Minibinder variants against an AsnC family transcriptional regulator

The starting design is a 64-residue minibinder that lays one strand alongside a strand of its target, an AsnC family transcriptional regulator, and rests two helices against a neighboring target helix.

Target sequence: MTHIDDFDLKILTLLEANGRLTNQELSDLVGLSASQCSRRRINLEQANLILGYHARLAPDAVGLSMIGLIEVRLINHTTEYVTSFHRMVEEESAIVDAWKTTGDADYLLKVAVADLASLSALISQLVAGHRSVAHIKTAVVLDRLKENGVMMSPPVNTRQ

Starting design: GTVTKEVKDGMLIVTVDADEDDTDEDRAELAFQLAISLSRGIIENGDPEYVDQSKNLLEELLAQ

Predicted structure:
């Protein structure tokens, strides 16, 4: 699809580790001019290879410390049921991640809520508010061992 | 439809199976039983972070 070179890959790796790097900082790390880094960064964004920049918030800082993992299977995969379920996922802000998976379930949802009552209400909406759902399996996360990892492991800025 | 609860490898798991024939009222009952099962599961597992809120929610649900 989109071809990227070694400079582009290095820029991607650095920005994933620190999205606040300026074009001058990228220039120093990559060995291209700041204007070249700016142009490449914009091209990577326009090609949807950089999907955005976001602050990563601690769940406790915003009062959303209860994490649930919800497996969902639909009654069937008609266009009506799939479209209805996907719309619900898009509209529900408590669902922070959603994946279609292989295996017995059709989807895995990661939800972040303030408390058990909120988790219960969300799952109740999935069961009672959407006739497309046949099966829900809910796990409450008790311990967060590792989260929000990066896909690229840059030795330049994360090295000792 | 059914609601089941289990603890597996230290993880509380609550499962809902809704049938295609379940009415809206049946699904509302499944949702109610889910809330009860989650609350009781956290109380029984002794997760201290959530036990007090689970007791409060369970009391509210059973008073309905």

All structures and binding changes here are computed predictions rather than measurements. In the binder's second strand, V14, V16 and A18 form backbone hydrogen bonds with target T138, I136 and A134. Its first helix runs from a salt bridge between D24 and target R131 to L38 and I42, which meet target L116 together with Q53 and L57 of the second helix. Each design mutates the parent sequence, meaning the best binder sequence so far.

1. If we introduce A18W/L57V, the prediction is looser binding. In the parent sequence, strand residue A18 sits against target A134, and L57 covers target L116 and A117. The variant cannot be placed reliably, so the cause is an inference: tryptophan may crowd the paired strands, or valine may be too short to replace leucine. Neither mutation is kept.

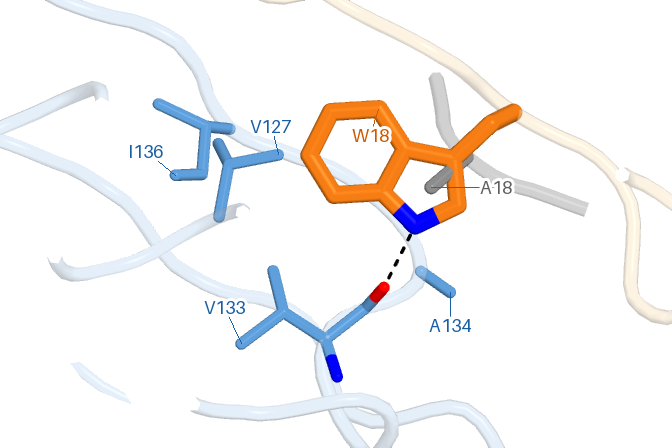
A18W beside target V127, V133, A134 and I136, with the old side chain gray, the new one orange and target residues blue. In every panel, a dashed line is a polar contact in that particular model; only those that persist from model to model count as bonds in the text.

2. V14E/R27H appears detrimental to predicted binding. V14 pairs with target T138, while R27, in the first helix, hydrogen-bonds to the backbone of target V127 and V133. No dependable structure emerges for the variant. Glutamate favors strands less than valine does, and histidine lacks arginine's reach, so either could be responsible. The parent sequence stands.

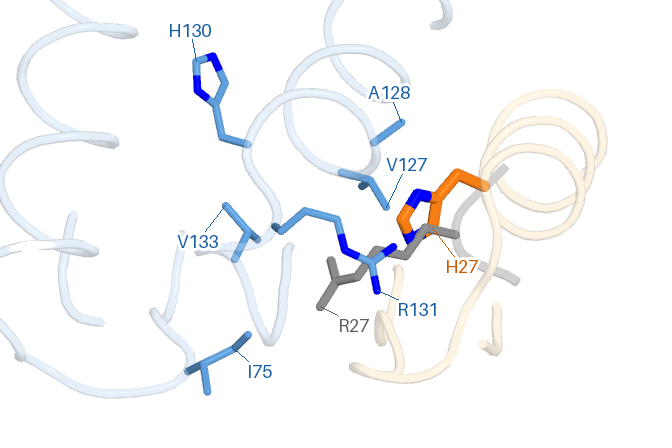
R27H with target V127, A128, R131 and V133.

3. Once D22L is in place, the binder is expected to hold the target more loosely. Loop residue D22 hydrogen-bonds through its backbone to target R131. Leucine could in principle do the same, and the variant's placement is uncertain, so the contacts leave this unexplained. The loop may prefer a small polar residue, and D22 stays.

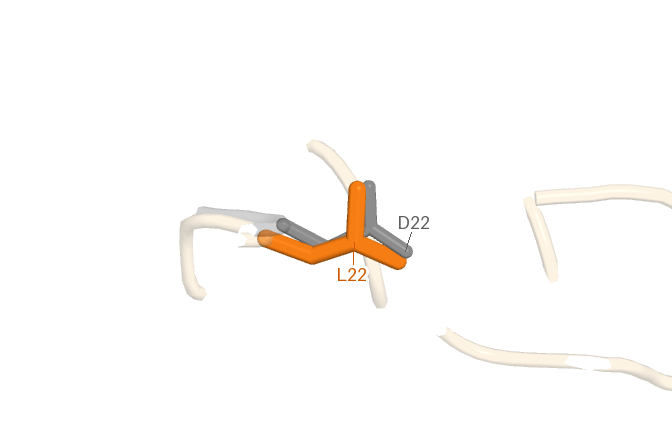
D22L, with no target residue near enough to draw.

4. With D17N/D47T, we see roughly steady binding in the prediction. On the strand, N17 retains the hydrogen bond to target H135 but packs less against it. In the loop between the helices, T47 gives up a glancing contact with target L142, and binder L30 also eases off target V127. Neither negative charge seems essential here, but the parent sequence is unchanged.

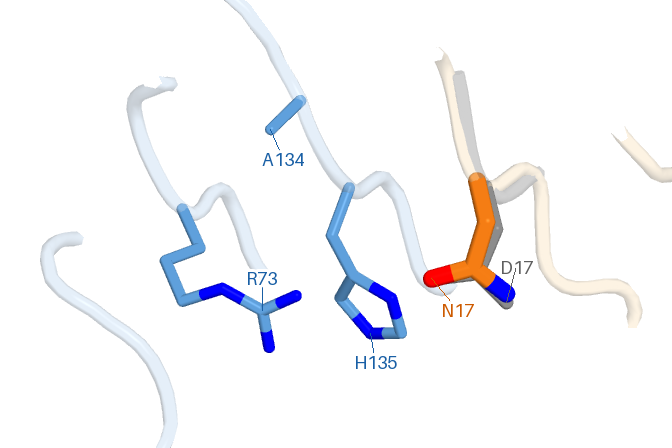
D17N with target R73, A134 and H135.

5. E49Y appears inconsequential for computed binding. Loop residue E49 only grazes target S65, whereas tyrosine hydrogen-bonds to it, and binder Y50 gains packing against target L142. An exposed hydrogen bond competes with water, which may be why the added contact brings no clear benefit. The mutation is not carried forward.

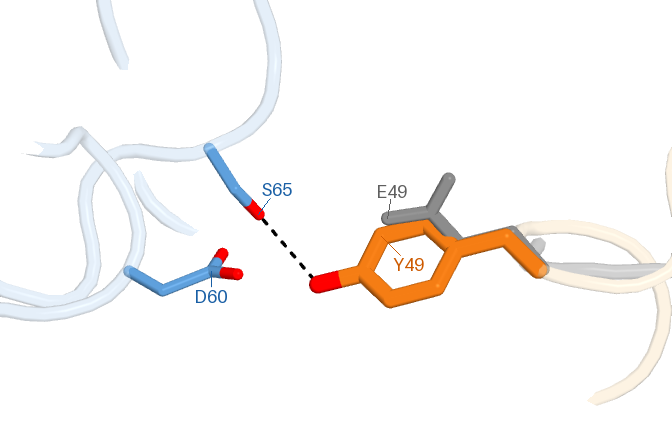
E49Y with target D60 and S65.

6. Once it carries L30V/L38Q, the binder is predicted to bind more loosely. Both leucines belong to the first helix, with L30 against target V127 and L38 against target L116. The new contacts cannot be established. Glutamine may put a polar group into a greasy patch, and valine is a poorer helix former than leucine. Both mutations are dropped.

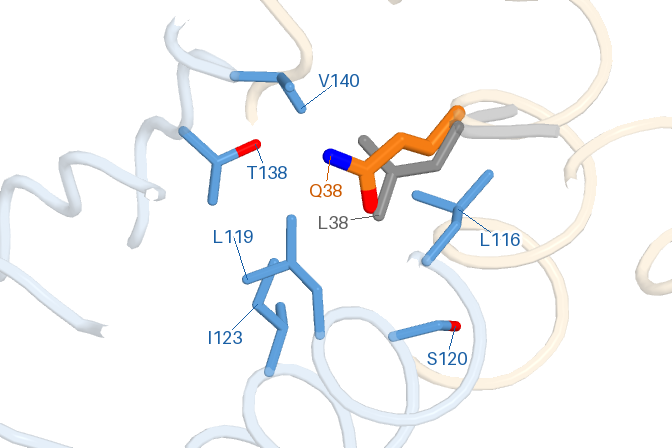
L38Q among target L116, L119, S120, I123 and V140.

7. If we introduce R27I/Y50L, modelled binding weakens. Isoleucine cannot reproduce the hydrogen bonds from the R27 side chain to the target backbone, and leucine removes the loop's aromatic ring from target M66. This variant has no trustworthy structure. Both replacements of R27 so far fare poorly, which suggests that arginine matters, though neither comes alone. The parent sequence remains.

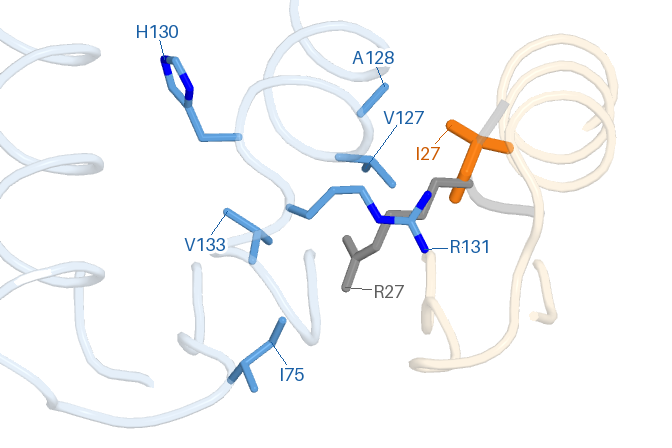
R27I with target V127, A128, R131 and V133.

8. L34N/E49K appears beneficial to predicted binding and becomes the parent sequence. In the first helix, N34 only brushes target I123, where leucine packs properly, and K49 remains as marginal to target S65 as glutamate. Packing against target V127 shifts from binder L30 to A31. These contacts do not readily explain the gain, although lysine might suit the acidic target residues near the loop.

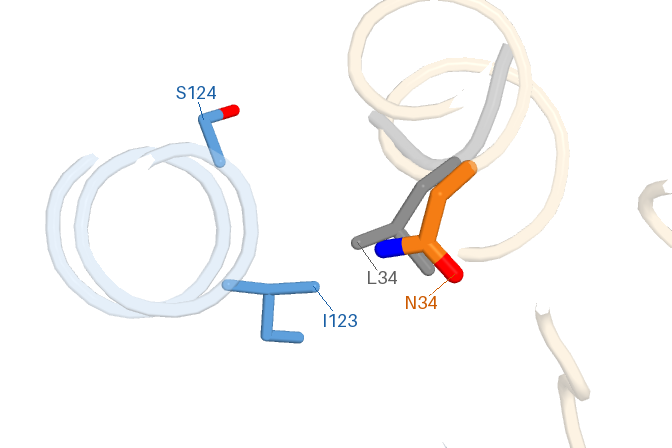
L34N with target I123 and S124.

9. Once V16L/L30R is made, the computed binding is looser. L16 preserves valine's packing against target V127 and its backbone pairing with target I136. R30 has no lasting contact, where leucine skims target V127, and binder A31 loses that residue too. Extra bulk or charge may unsettle the fit around this hydrophobic spot. The pair is set aside.

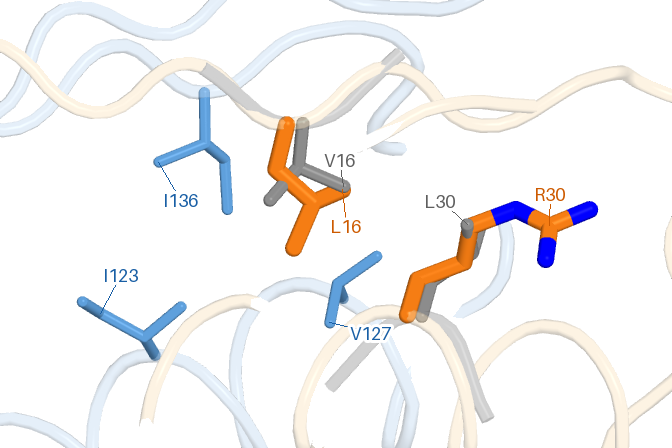
V16L/L30R with target I123, V127 and I136.

10. If we introduce A18I/D47F, the prediction is tighter binding. I18 keeps the backbone pairing with target A134 and extends its packing to target V127 and V133, plausibly filling space that alanine leaves empty. F47 settles against target L142, and binder Y50 hydrogen-bonds to the backbone of target V141. These gains seem to outweigh binder E20 leaving target I75 and R27 losing its bond to target V133. Both mutations enter the parent sequence.

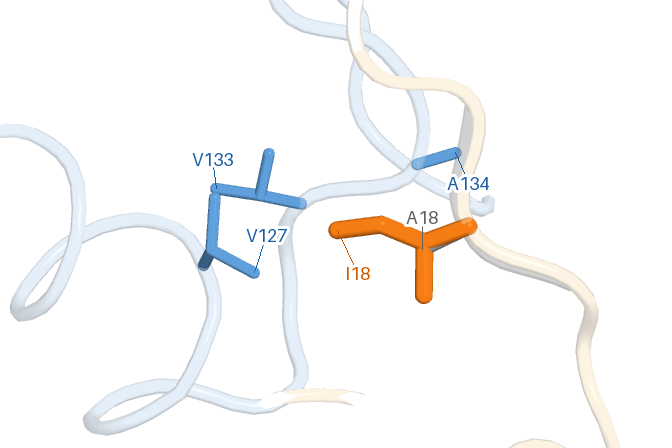
A18I with target V127, V133 and A134.

11. G10L/A31S appears to reduce predicted affinity. Loop residue G10 barely reaches target L142, and leucine finds no stable contact. In the first helix, S31 adds a hydrogen bond to target S124 but loses alanine's packing against target V127. That may be a poor trade, or the loop may need glycine's flexibility. New packing of binder T15 and E20 against target H135 and I75 does not rescue the design, which is dropped.

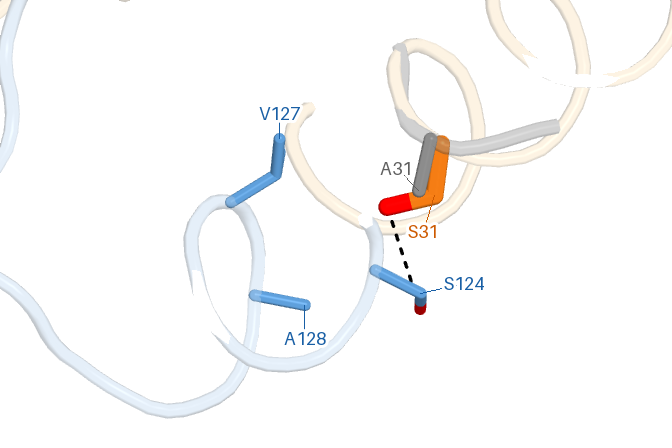
A31S with target S124, V127 and A128.

12. Once I18V/F47L is in place, the binder is expected to bind more loosely. V18 still pairs with target A134 but no longer reaches target V127 or V133, while L47 meets target L142 as phenylalanine does. The shorter strand side chain is the likelier cause, though it is not isolated. The parent sequence keeps I18 and F47.

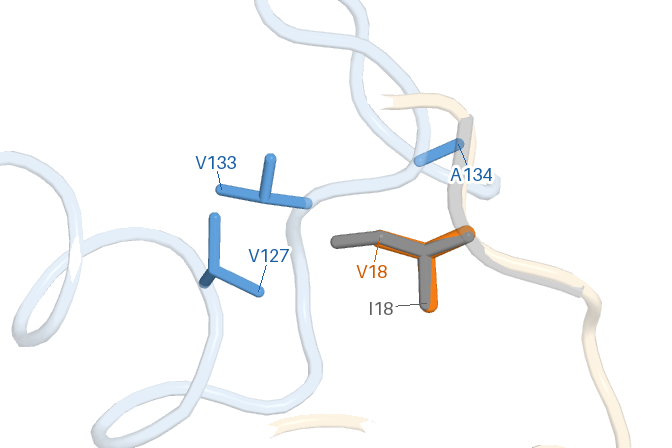
I18V with target V127, V133 and A134.

13. If we introduce N34L/A35L, predicted binding becomes far looser. N34 packs against target I123 in the current parent sequence, and leucine does likewise. L35 presses on target S120, which alanine hardly meets, and binder R27 regains its bond to target V133. The contacts alone do not explain so large a loss, but leucine at 35 may be too bulky where the binder and target helices approach. Neither mutation is retained.

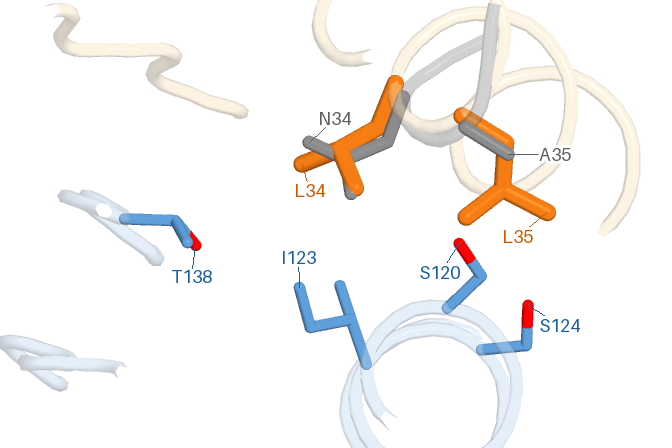
N34L/A35L with target S120, I123, S124 and T138.

14. K49T/Q53N appears detrimental to modelled binding. T49 loses lysine's faint contact with target S65. In the second helix, N53 preserves the packing against target D115 and the hydrogen bond to the backbone of target L116, and adds packing against the latter. The cause is unclear, though losing the positive charge or glutamine's helix preference could contribute. The parent sequence stands.

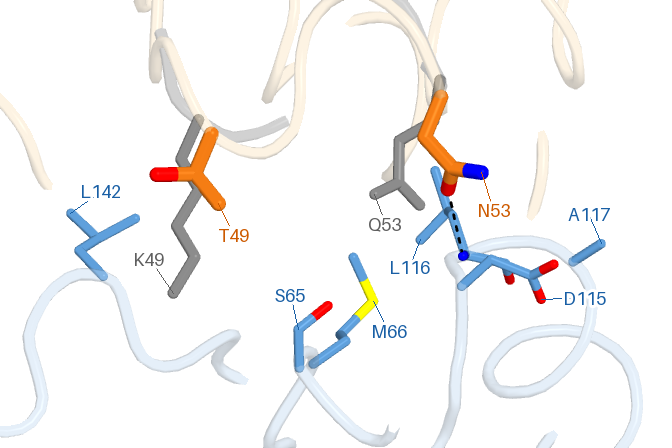
K49T/Q53N with target S65, D115, L116 and L142.

15. Once S54G is made, the binder is predicted to bind more tightly. Serine and glycine alike make only slight contact with target L116 from the second helix. Elsewhere, binder L38 gains packing against target S120, while R27 loses packing against target V127 and Y50 loses its bond to target V141. Removing the side chain may let the helices settle differently. G54 joins the parent sequence.

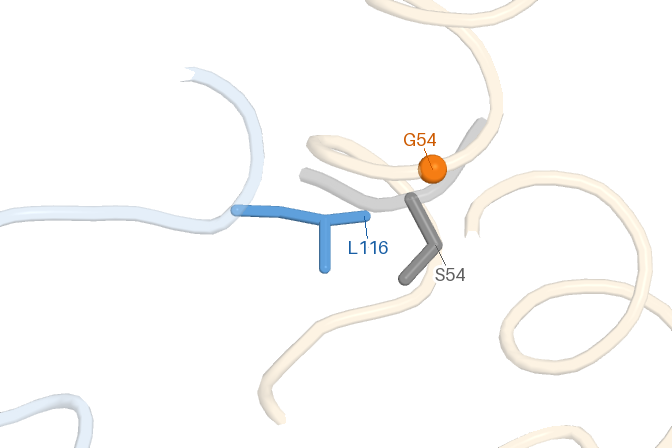
S54G with target L116.

16. With D22N/F47D, we see tighter binding in the prediction, and both mutations are kept. N22 gives up a marginal contact with target R131, and the restored D47 still lies against target L142, so a ring seems unnecessary there. Binder R27 gains hydrogen bonds to the backbone of target R131 and V133, and K49 to that of target L142. The benefit may therefore be indirect, with the loops positioning nearby side chains better.

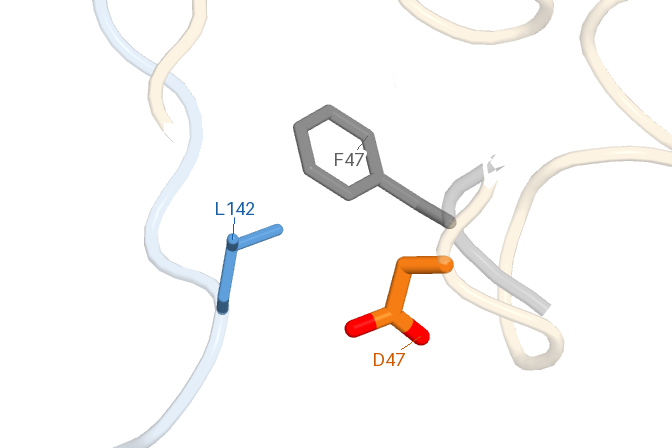
F47D with target L142.

The best design overall is design 16, which carries A18I/D22N/L34N/E49K/S54G relative to the start. Its predicted binding is far better than that of the starting design, and its interface is modelled with confidence.

Final design: GTVTKEVKDGMLIVTVDIDEDNTDEDRAELAFQNAISLSRGIIENGDPKYVDQGKNLLEELLAQ

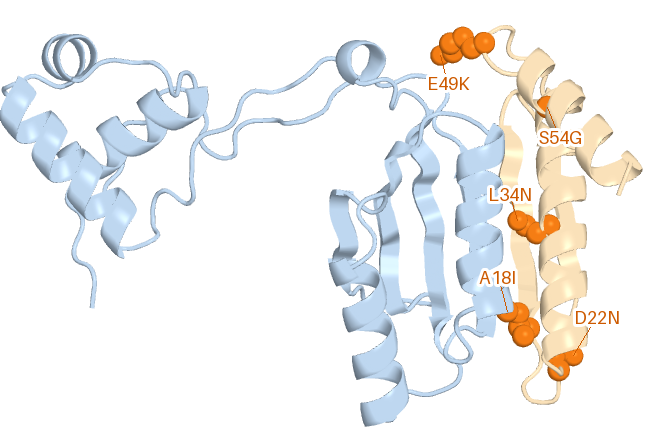
The whole final complex, with the target pale blue, the binder pale orange and side chains that differ from the start as orange spheres.

The predictions favor a binder strand whose positions 14, 16 and 18 pair with target T138, I136 and A134 and carry branched hydrophobic side chains: valine at 14 and 16, and isoleucine at 18 to reach target V127 and V133. Along the helices, they favor a small nonpolar A31 against target S124 and V127, and hydrophobic L38, I42 and L57 around target L116, with Q53 bonding to its backbone. Aromatic Y50 covers target M66 and L142.

Polar contacts border this core in the favored design. Binder R27 reaches the backbone of target V127, R131 and V133, while binder D17, D24 and K49 form salt bridges with target R73, R131 and D143, respectively. Glycine is preferred to serine at binder position 54, and small polar residues suit 22, 34 and 47.

The predictions disfavor leucine at binder position 22 and, most strongly, leucines at 34 and 35 together. On the weaker evidence of paired mutations, they also argue against replacing R27, putting tryptophan or valine at 18, and making 31 or 38 polar.